User: An isoleucine on one helix of the bacterial putative nitrogen regulatory protein P-II glnB-like protein 1 sits against a nanobody's hydrophobic face. How does the rest of the interface look?

Target sequence: MKMIQAIVRPEKANDVVLSLEKTGILALTRMDVMGHGRQRGIHVGTIHYAEIAKVFFMIVVENHDMDRAVNAIRIAACTGNPGDGKIFVSSLLESRTIRESGKSVASQKITDHESTPLSGKGV

Starting nanobody: QVQLQESGGGLVQPGGSLRLSCAASGRTISTDDGSWFRQAPGKEREFVAVAFAPGGATFYADSVQGRFTVSRDDAKNTVYLQMNSLKPEDTAVYYCAIFPSGSGGRFIEYWGQGTQVTVSS

Predicted starting complex, target first:
């Protein structure tokens, strides 16, 4: 499995979600973040704080879906200019679904929705 | 060596139509994502449309949805952009871009040289 972490321009974030959906990648987590990596005038001493708002995506896919997911993000997010963001891809050693264990269940079992590698339960 | 050749650009009046072609050589693109971007003077390059492969799903920027159609002819190793109901705001250099699958994690992409589209009354 692969972990994909993408930092994109806020104005591109919705297009990234839609692009991924079109490729069949539905499970993702996104969050609004503030970045400090832009040079120019905003570094050193925090003289005046540039608002470097970004959107962070976390996506887990099977190895065979890695290129599809990465390309869907790149296509939707790219302007060709500095500040387009970055994609990090890492190998994922292990993923576990959080659930109660040891419950004696007469009628309910939680394991029937075990996440597939490309479509986790992460909404 | 992979090369992308765009054609079909030109001058057109508002409401007119153009069809752009992107012929690829040096690589079979049938399993690659075929896309179009554009750049107007003084603006950043922006996404226009993509034909994903495999599966044939398409995706469009909001600004062109319903007016533009991306397609591919894998036998001709070519990606197309049909542009209808053209507006002055569509004036830009249009670039074909190919995003290959199975790049071994190098995130390779191929770009054409661009073709000018001018929509002027």
């Amino acid at each position: 499995m692969k972990m994909i972490q993408a930092i994109v321009r806020p104005e591109k974030a919705n297009d990234v979600v839609l692009s991924l959906e079109k490729t069949g990648i539905l499970a993702l987590t996104r969050m609004d973040v503030m970045g400090h990596g832009r040079q120019r005038g905003i570094h050193v001493g925090t003289i005046h704080y540039a608002e470097i708002a970004k959107v962070f995506f976390m996506i887990v896919v099977e190895n065979h879906d890695m290129d599809r997911a990465v390309n869907a993000i790149r296509i939707a997010a790219c302007t060709g200019n500095p500040g387009d963001g970055k994609i990090f891809v890492s190998s994922l050693l292990e993923s576990r679904t959080i659930r109660e264990s040891g419950k004696s269940v007469a009628s309910q079992k939680i394991t029937d929705h075990e996440s597939t590698p490309l479509s986790g339960k992460g909404v | 060596q992979v090369q992308l050749q765009e054609s079909g650009g030109g001058l057109v009046q508002p409401g007119g139509s153009l069809r752009l072609s992107c012929a690829a050589s040096g690589r079979t693109i049938s399993t690659d994502d075929g896309s179009w971007f554009r750049q107007a003077p003084g603006k950043e390059r922006e996404f226009v449309a993509v034909a994903f492969a495999p599966g044939g799903a398409t995706f469009y920027a909001d600004s062109v949805q319903g007016r533009f159609t991306v397609s591919r002819d894998d036998a001709k190793n070519t990606v197309y952009l049909q542009m209808n109901s053209l507006k002055p705001e569509d004036t830009a250099v249009y670039y074909c871009a190919i995003f290959p699958s199975g790049s071994g994690g190098r995130f390779i992409e191929y770009w054409g040289q661009g073709t000018q589209v001018t929509v002027s009354s």

Model: That is target I75, contacted by binder D33, F37, F47, V50 and F99. CDR2 lies against the target's D15 to T23 helix, CDR3 meets target D67, N71 and R74, and framework E44 reaches target R9, T79 and N81. Numbering is sequential along each chain, without an antibody scheme. All structures and binding effects here are computer predictions, not measurements.

User: The first round makes the binder replacements F59W+E109D. What happens?

Model: They are predicted to be strongly advantageous and become the reference, the design to beat. In CDR2, W59 keeps phenylalanine's contacts with target D15, L18, S19 and K22 and adds A76. In CDR3, D109 retains the salt bridge to target R74 and also packs against it. The larger ring may fill its site better, but neither replacement is tested alone.

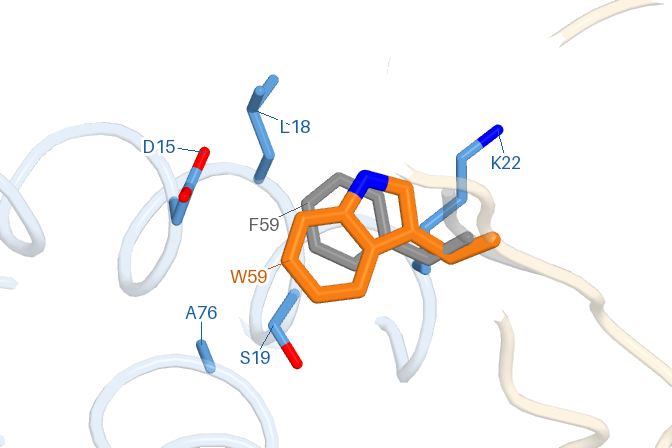
F59W beside target D15, L18, S19, K22 and A76, with the old side chain gray, the new one orange and target residues blue. In every panel, a dashed line is a polar contact in that particular model; the description keeps to bonds found in a majority of the models.

User: What about P54Y+A57S in CDR2?

Model: This pair is predicted to be severely damaging. P54 only grazes target R68, and A57 target K22. The variant has no reliable pose, and those faint contacts do not explain why.

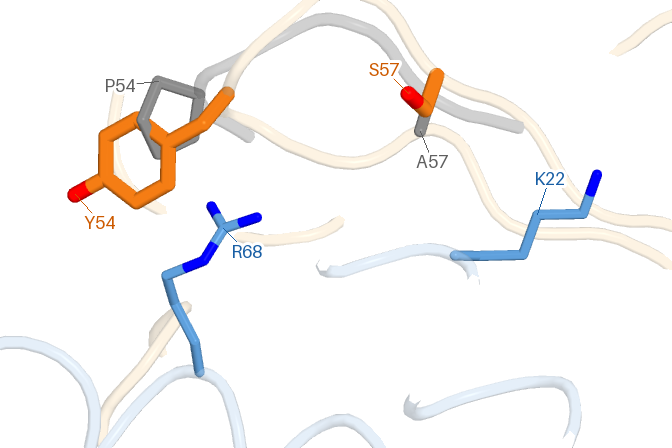
P54Y+A57S overlaid on the earlier pose, near target K22 and R68.

User: And F52Y+G105K?

Model: The prediction is damaging. Y52 gains a hydrogen bond to target S19 and keeps K22 and T23, but loses A72. K105 has no lasting contact where glycine brushed target M66, and binder F107 loses a backbone hydrogen bond to target R74. The new polar contact apparently cannot offset the losses.

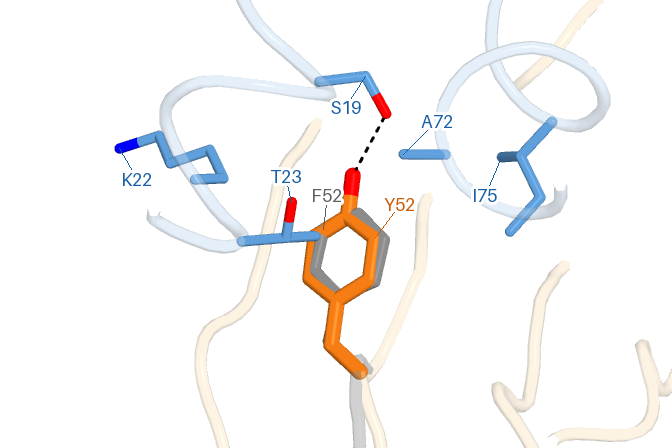
F52Y with target S19, K22, T23, A72 and I75.

User: How does P54Y+G55K+D109E fare?

Model: It is predicted to be advantageous and becomes the reference. Y54 lies against target T23, G24 and R68, a broader surface than proline reaches. Position 55 still makes no steady contact, and the restored E109 keeps the bridge to target R74. The tyrosine may help, though its opposite outcome alongside A57S shows that context matters.

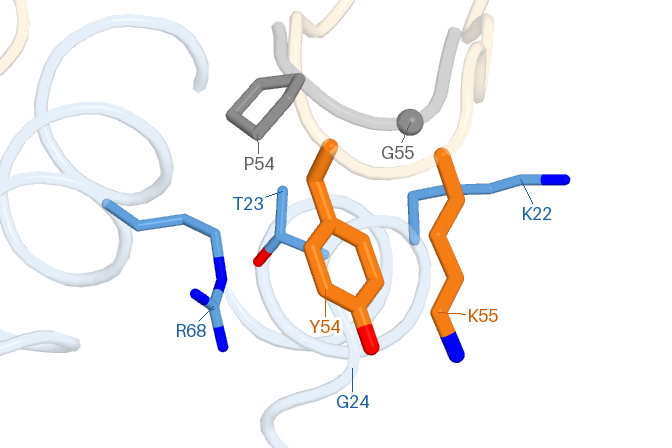
P54Y+G55K near target K22, T23, G24 and R68.

User: What does G102R+I108K do in CDR3?

Model: An advantageous effect is predicted, so this is the new reference. R102 preserves glycine's backbone hydrogen bond to target D67, and K108 forms one to target R74, which isoleucine hardly touched. Binder S101 and F107 now pack against target D67, while S103 loses its bond there and F107 leaves target V89. Neither new charge forms a salt bridge, so the gain may come from how the loop sits.

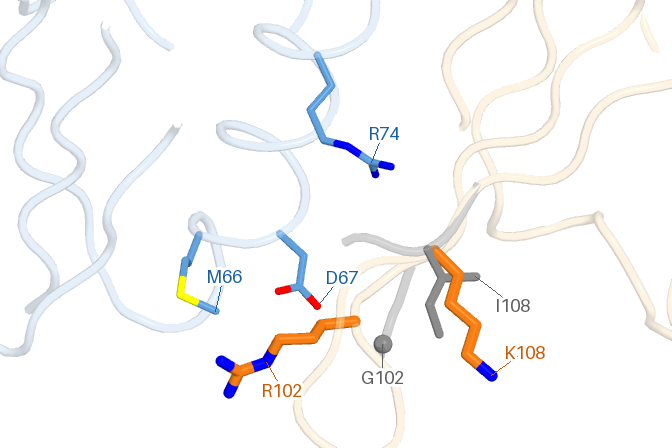
G102R+I108K with target M66, D67 and R74, the old binder overlaid on the new pose.

User: And V50P+Y54T?

Model: These are predicted to be severely damaging, with no dependable pose. V50 normally rests on target I75, and Y54 on target T23 and R68. Proline could distort the strand, while threonine has far less reach than tyrosine.

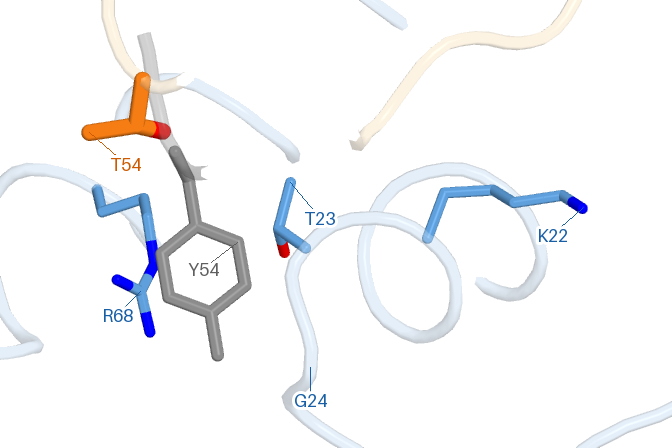
Y54T near target K22, T23, G24 and R68.

User: What about V50M+F99L+S101G?

Model: The set is predicted to be highly damaging, and its placement is uncertain. In the reference, V50 and F99 meet target I75, F99 also covers N71 and R74, and S101 touches target D67. Staying hydrophobic at 50 and 99 may not suffice if shape changes, though glycine could also loosen the loop.

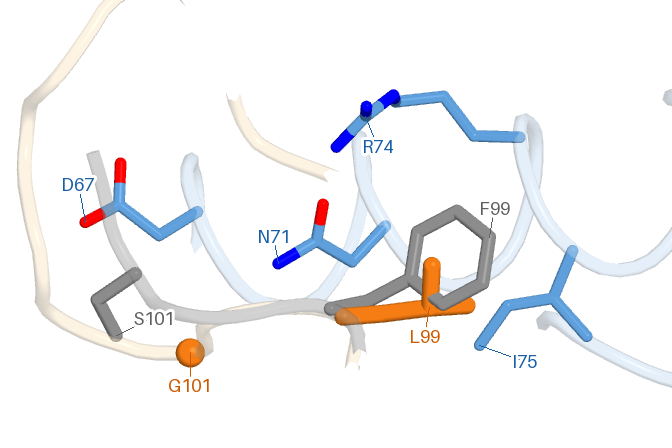
F99L+S101G overlaid on the earlier pose, with target D67, N71, R74 and I75.

User: How about Y54S+A57S?

Model: A severely damaging effect is predicted. S54 keeps target R68 but loses T23, while S57 turns a marginal contact into a hydrogen bond to the target's K22 backbone. Both rounds containing A57S fare badly, which casts suspicion on it without isolating it.

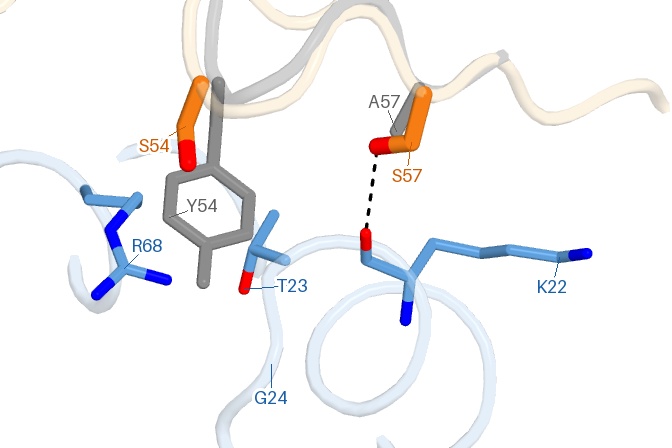
Y54S+A57S with target K22, T23, G24 and R68.

User: And F107I+K108L?

Model: They are predicted to be strongly damaging, leaving no trustworthy pose. F107 had covered target D67 and V70, and K108's backbone had bonded to target R74. Leucine could in principle make that bond, so the missing ring is a plausible cause.

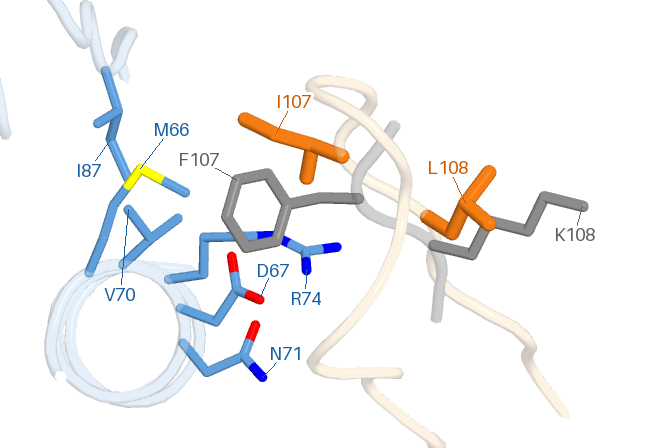
F107I+K108L near target D67, V70, N71 and R74.

User: What comes of F52L+F107Q?

Model: The predicted effect is severely damaging, and the binder cannot be placed reliably. The pair removes both the ring on target K22, T23 and A72 and the ring on target D67 and V70. Either loss could matter.

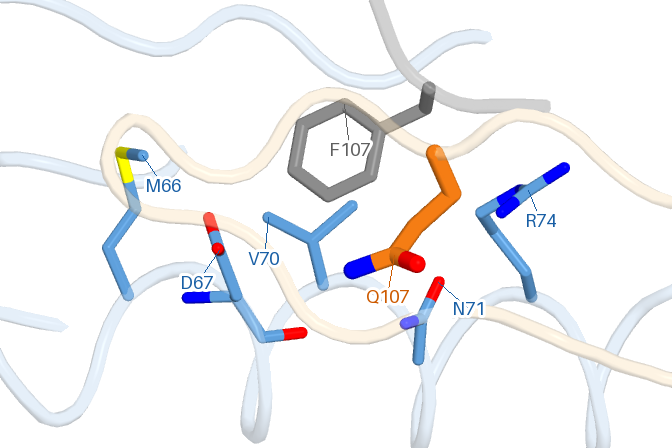
F107Q overlaid on the earlier pose, near target D67, V70 and R74.

User: And S101Y+R102V?

Model: This is predicted to be damaging. Y101 keeps target D67 and adds M66, but V102 loses the backbone bond to D67, and binder F107 also leaves that residue. Glycine and arginine both make this bond, so branched valine or its bulky neighbor may shift the loop.

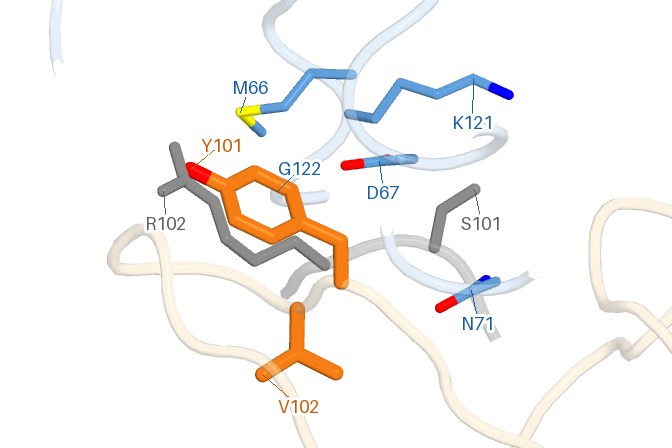
S101Y+R102V near target M66, D67 and N71.

User: What about Y54F+F99I?

Model: Together they are predicted to be highly damaging, with no credible pose. F54 retains a ring that could meet target T23 and R68, whereas I99 removes the one against target N71, R74 and I75. That suggests position 99, although the lost hydroxyl may contribute.

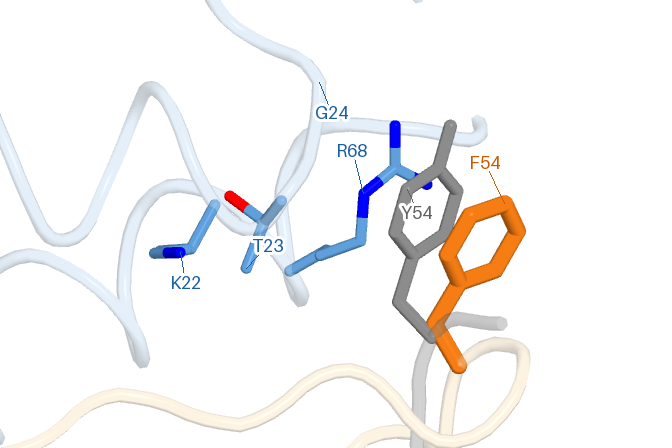
Y54F overlaid on the earlier pose, with target K22, T23, G24 and R68.

User: And V50E+F99L+E109S?

Model: Severely damaging is the prediction, and the pose is unresolved. The set puts a charge where valine meets hydrophobic target I75, shrinks F99 and removes the partner of target R74's positive charge. Any of these could be costly.

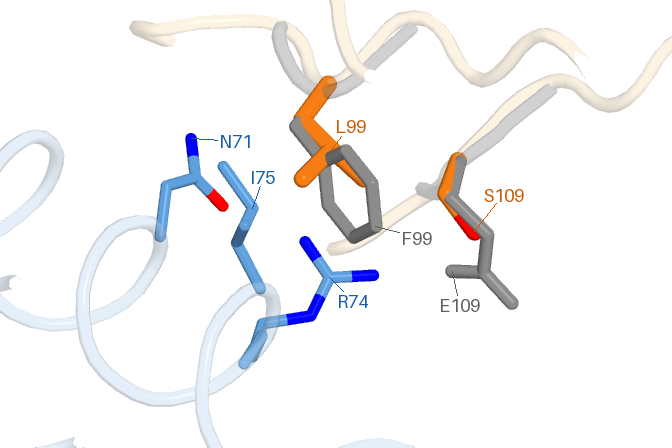
F99L+E109S overlaid on the earlier pose, with target N71, R74 and I75.

User: How does F107Y+E109D do?

Model: It is predicted to be tolerated, ranking about level, so the reference stays. Y107 keeps target D67 and V70, adds packing on R74 and hydrogen bonds to D67. D109 maintains the salt bridge to target R74. Preserving the ring and the charge seems sufficient.

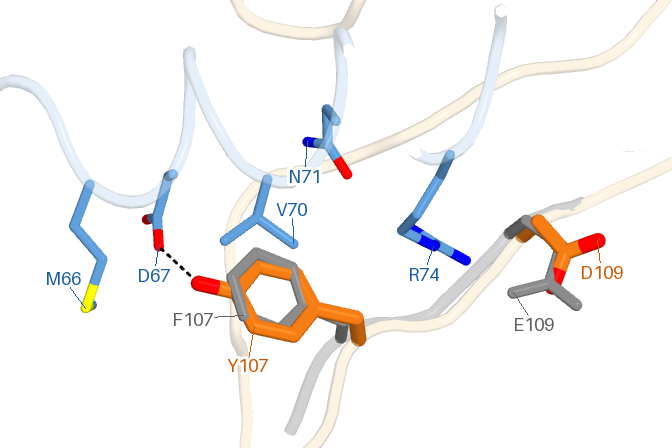
F107Y+E109D near target D67, V70 and R74.

User: And Y54L+F107L?

Model: The pair is predicted to be strongly damaging. L54 still contacts target T23 and R68, but L107 loses target D67 and only skims V70 and R74. Binder E44, F52 and S101 also lose packing on target N81, K22 and D67, respectively. Leucine seems a poor substitute for the ring at 107.

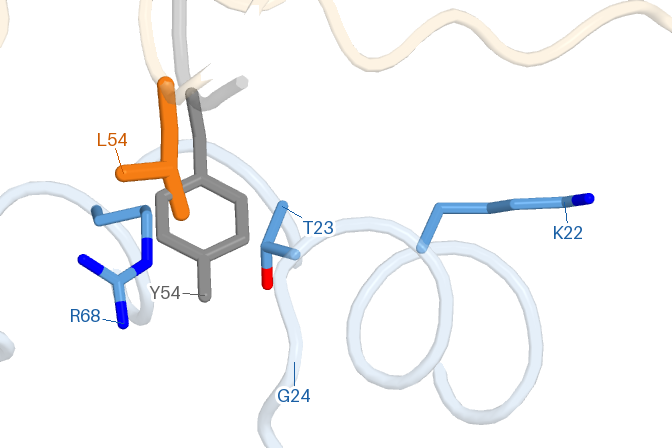
Y54L with target K22, T23, G24 and R68.

User: What about F52L+Y54D+F107G?

Model: These are predicted to be severely damaging. L52 and D54 have no lasting contacts, and G107 trades packing for a backbone bond to target R74. The binder shifts, pulling W59 off target D15, L18 and A76. New hydrogen bonds from binder D33 to target N71, and from G104 and G105 to target D67, apparently cannot replace the aromatic packing.

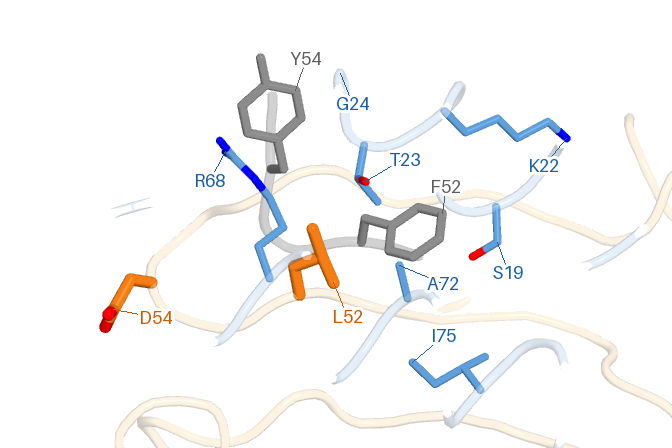
F52L+Y54D near target K22, T23, R68 and A72.

User: Which design is best overall, and what does this target want?

Model: The best carries P54Y+G55K+F59W+G102R+I108K, with E109 as at the start. It is predicted to be far better than the starting nanobody, with a confidently modelled interface.

Final sequence: QVQLQESGGGLVQPGGSLRLSCAASGRTISTDDGSWFRQAPGKEREFVAVAFAYKGATWYADSVQGRFTVSRDDAKNTVYLQMNSLKPEDTAVYYCAIFPSRSGGRFKEYWGQGTQVTVSS

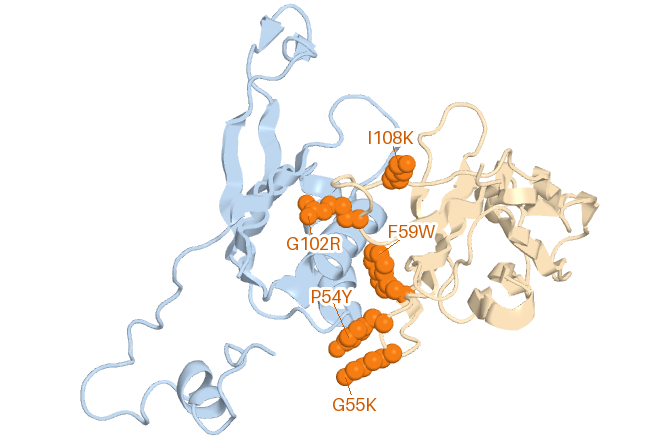
The final complex, target pale blue and binder pale orange, with side chains that differ from the start as orange spheres.

The predictions favor a hydrophobic pocket of binder F37, F47, V50 and F99 around target I75, flanked by aromatic rings. W59 covers the target's D15 to K22 stretch and A76, F52 meets target T23 and A72, Y54 spans target T23 and R68, and F107 or Y107 lies over target D67 and V70. They also favor CDR3 backbone bonds to target D67, N71 and R74, and either acidic side chain at binder 109 opposite R74.

Since replacements always come in groups, individual blame is inferred. Still, the predictions argue against losing the rings at binder 52, 54, 99 and 107, replacing V50 with proline, methionine or glutamate, introducing S57, or trading packing for extra hydrogen bonds.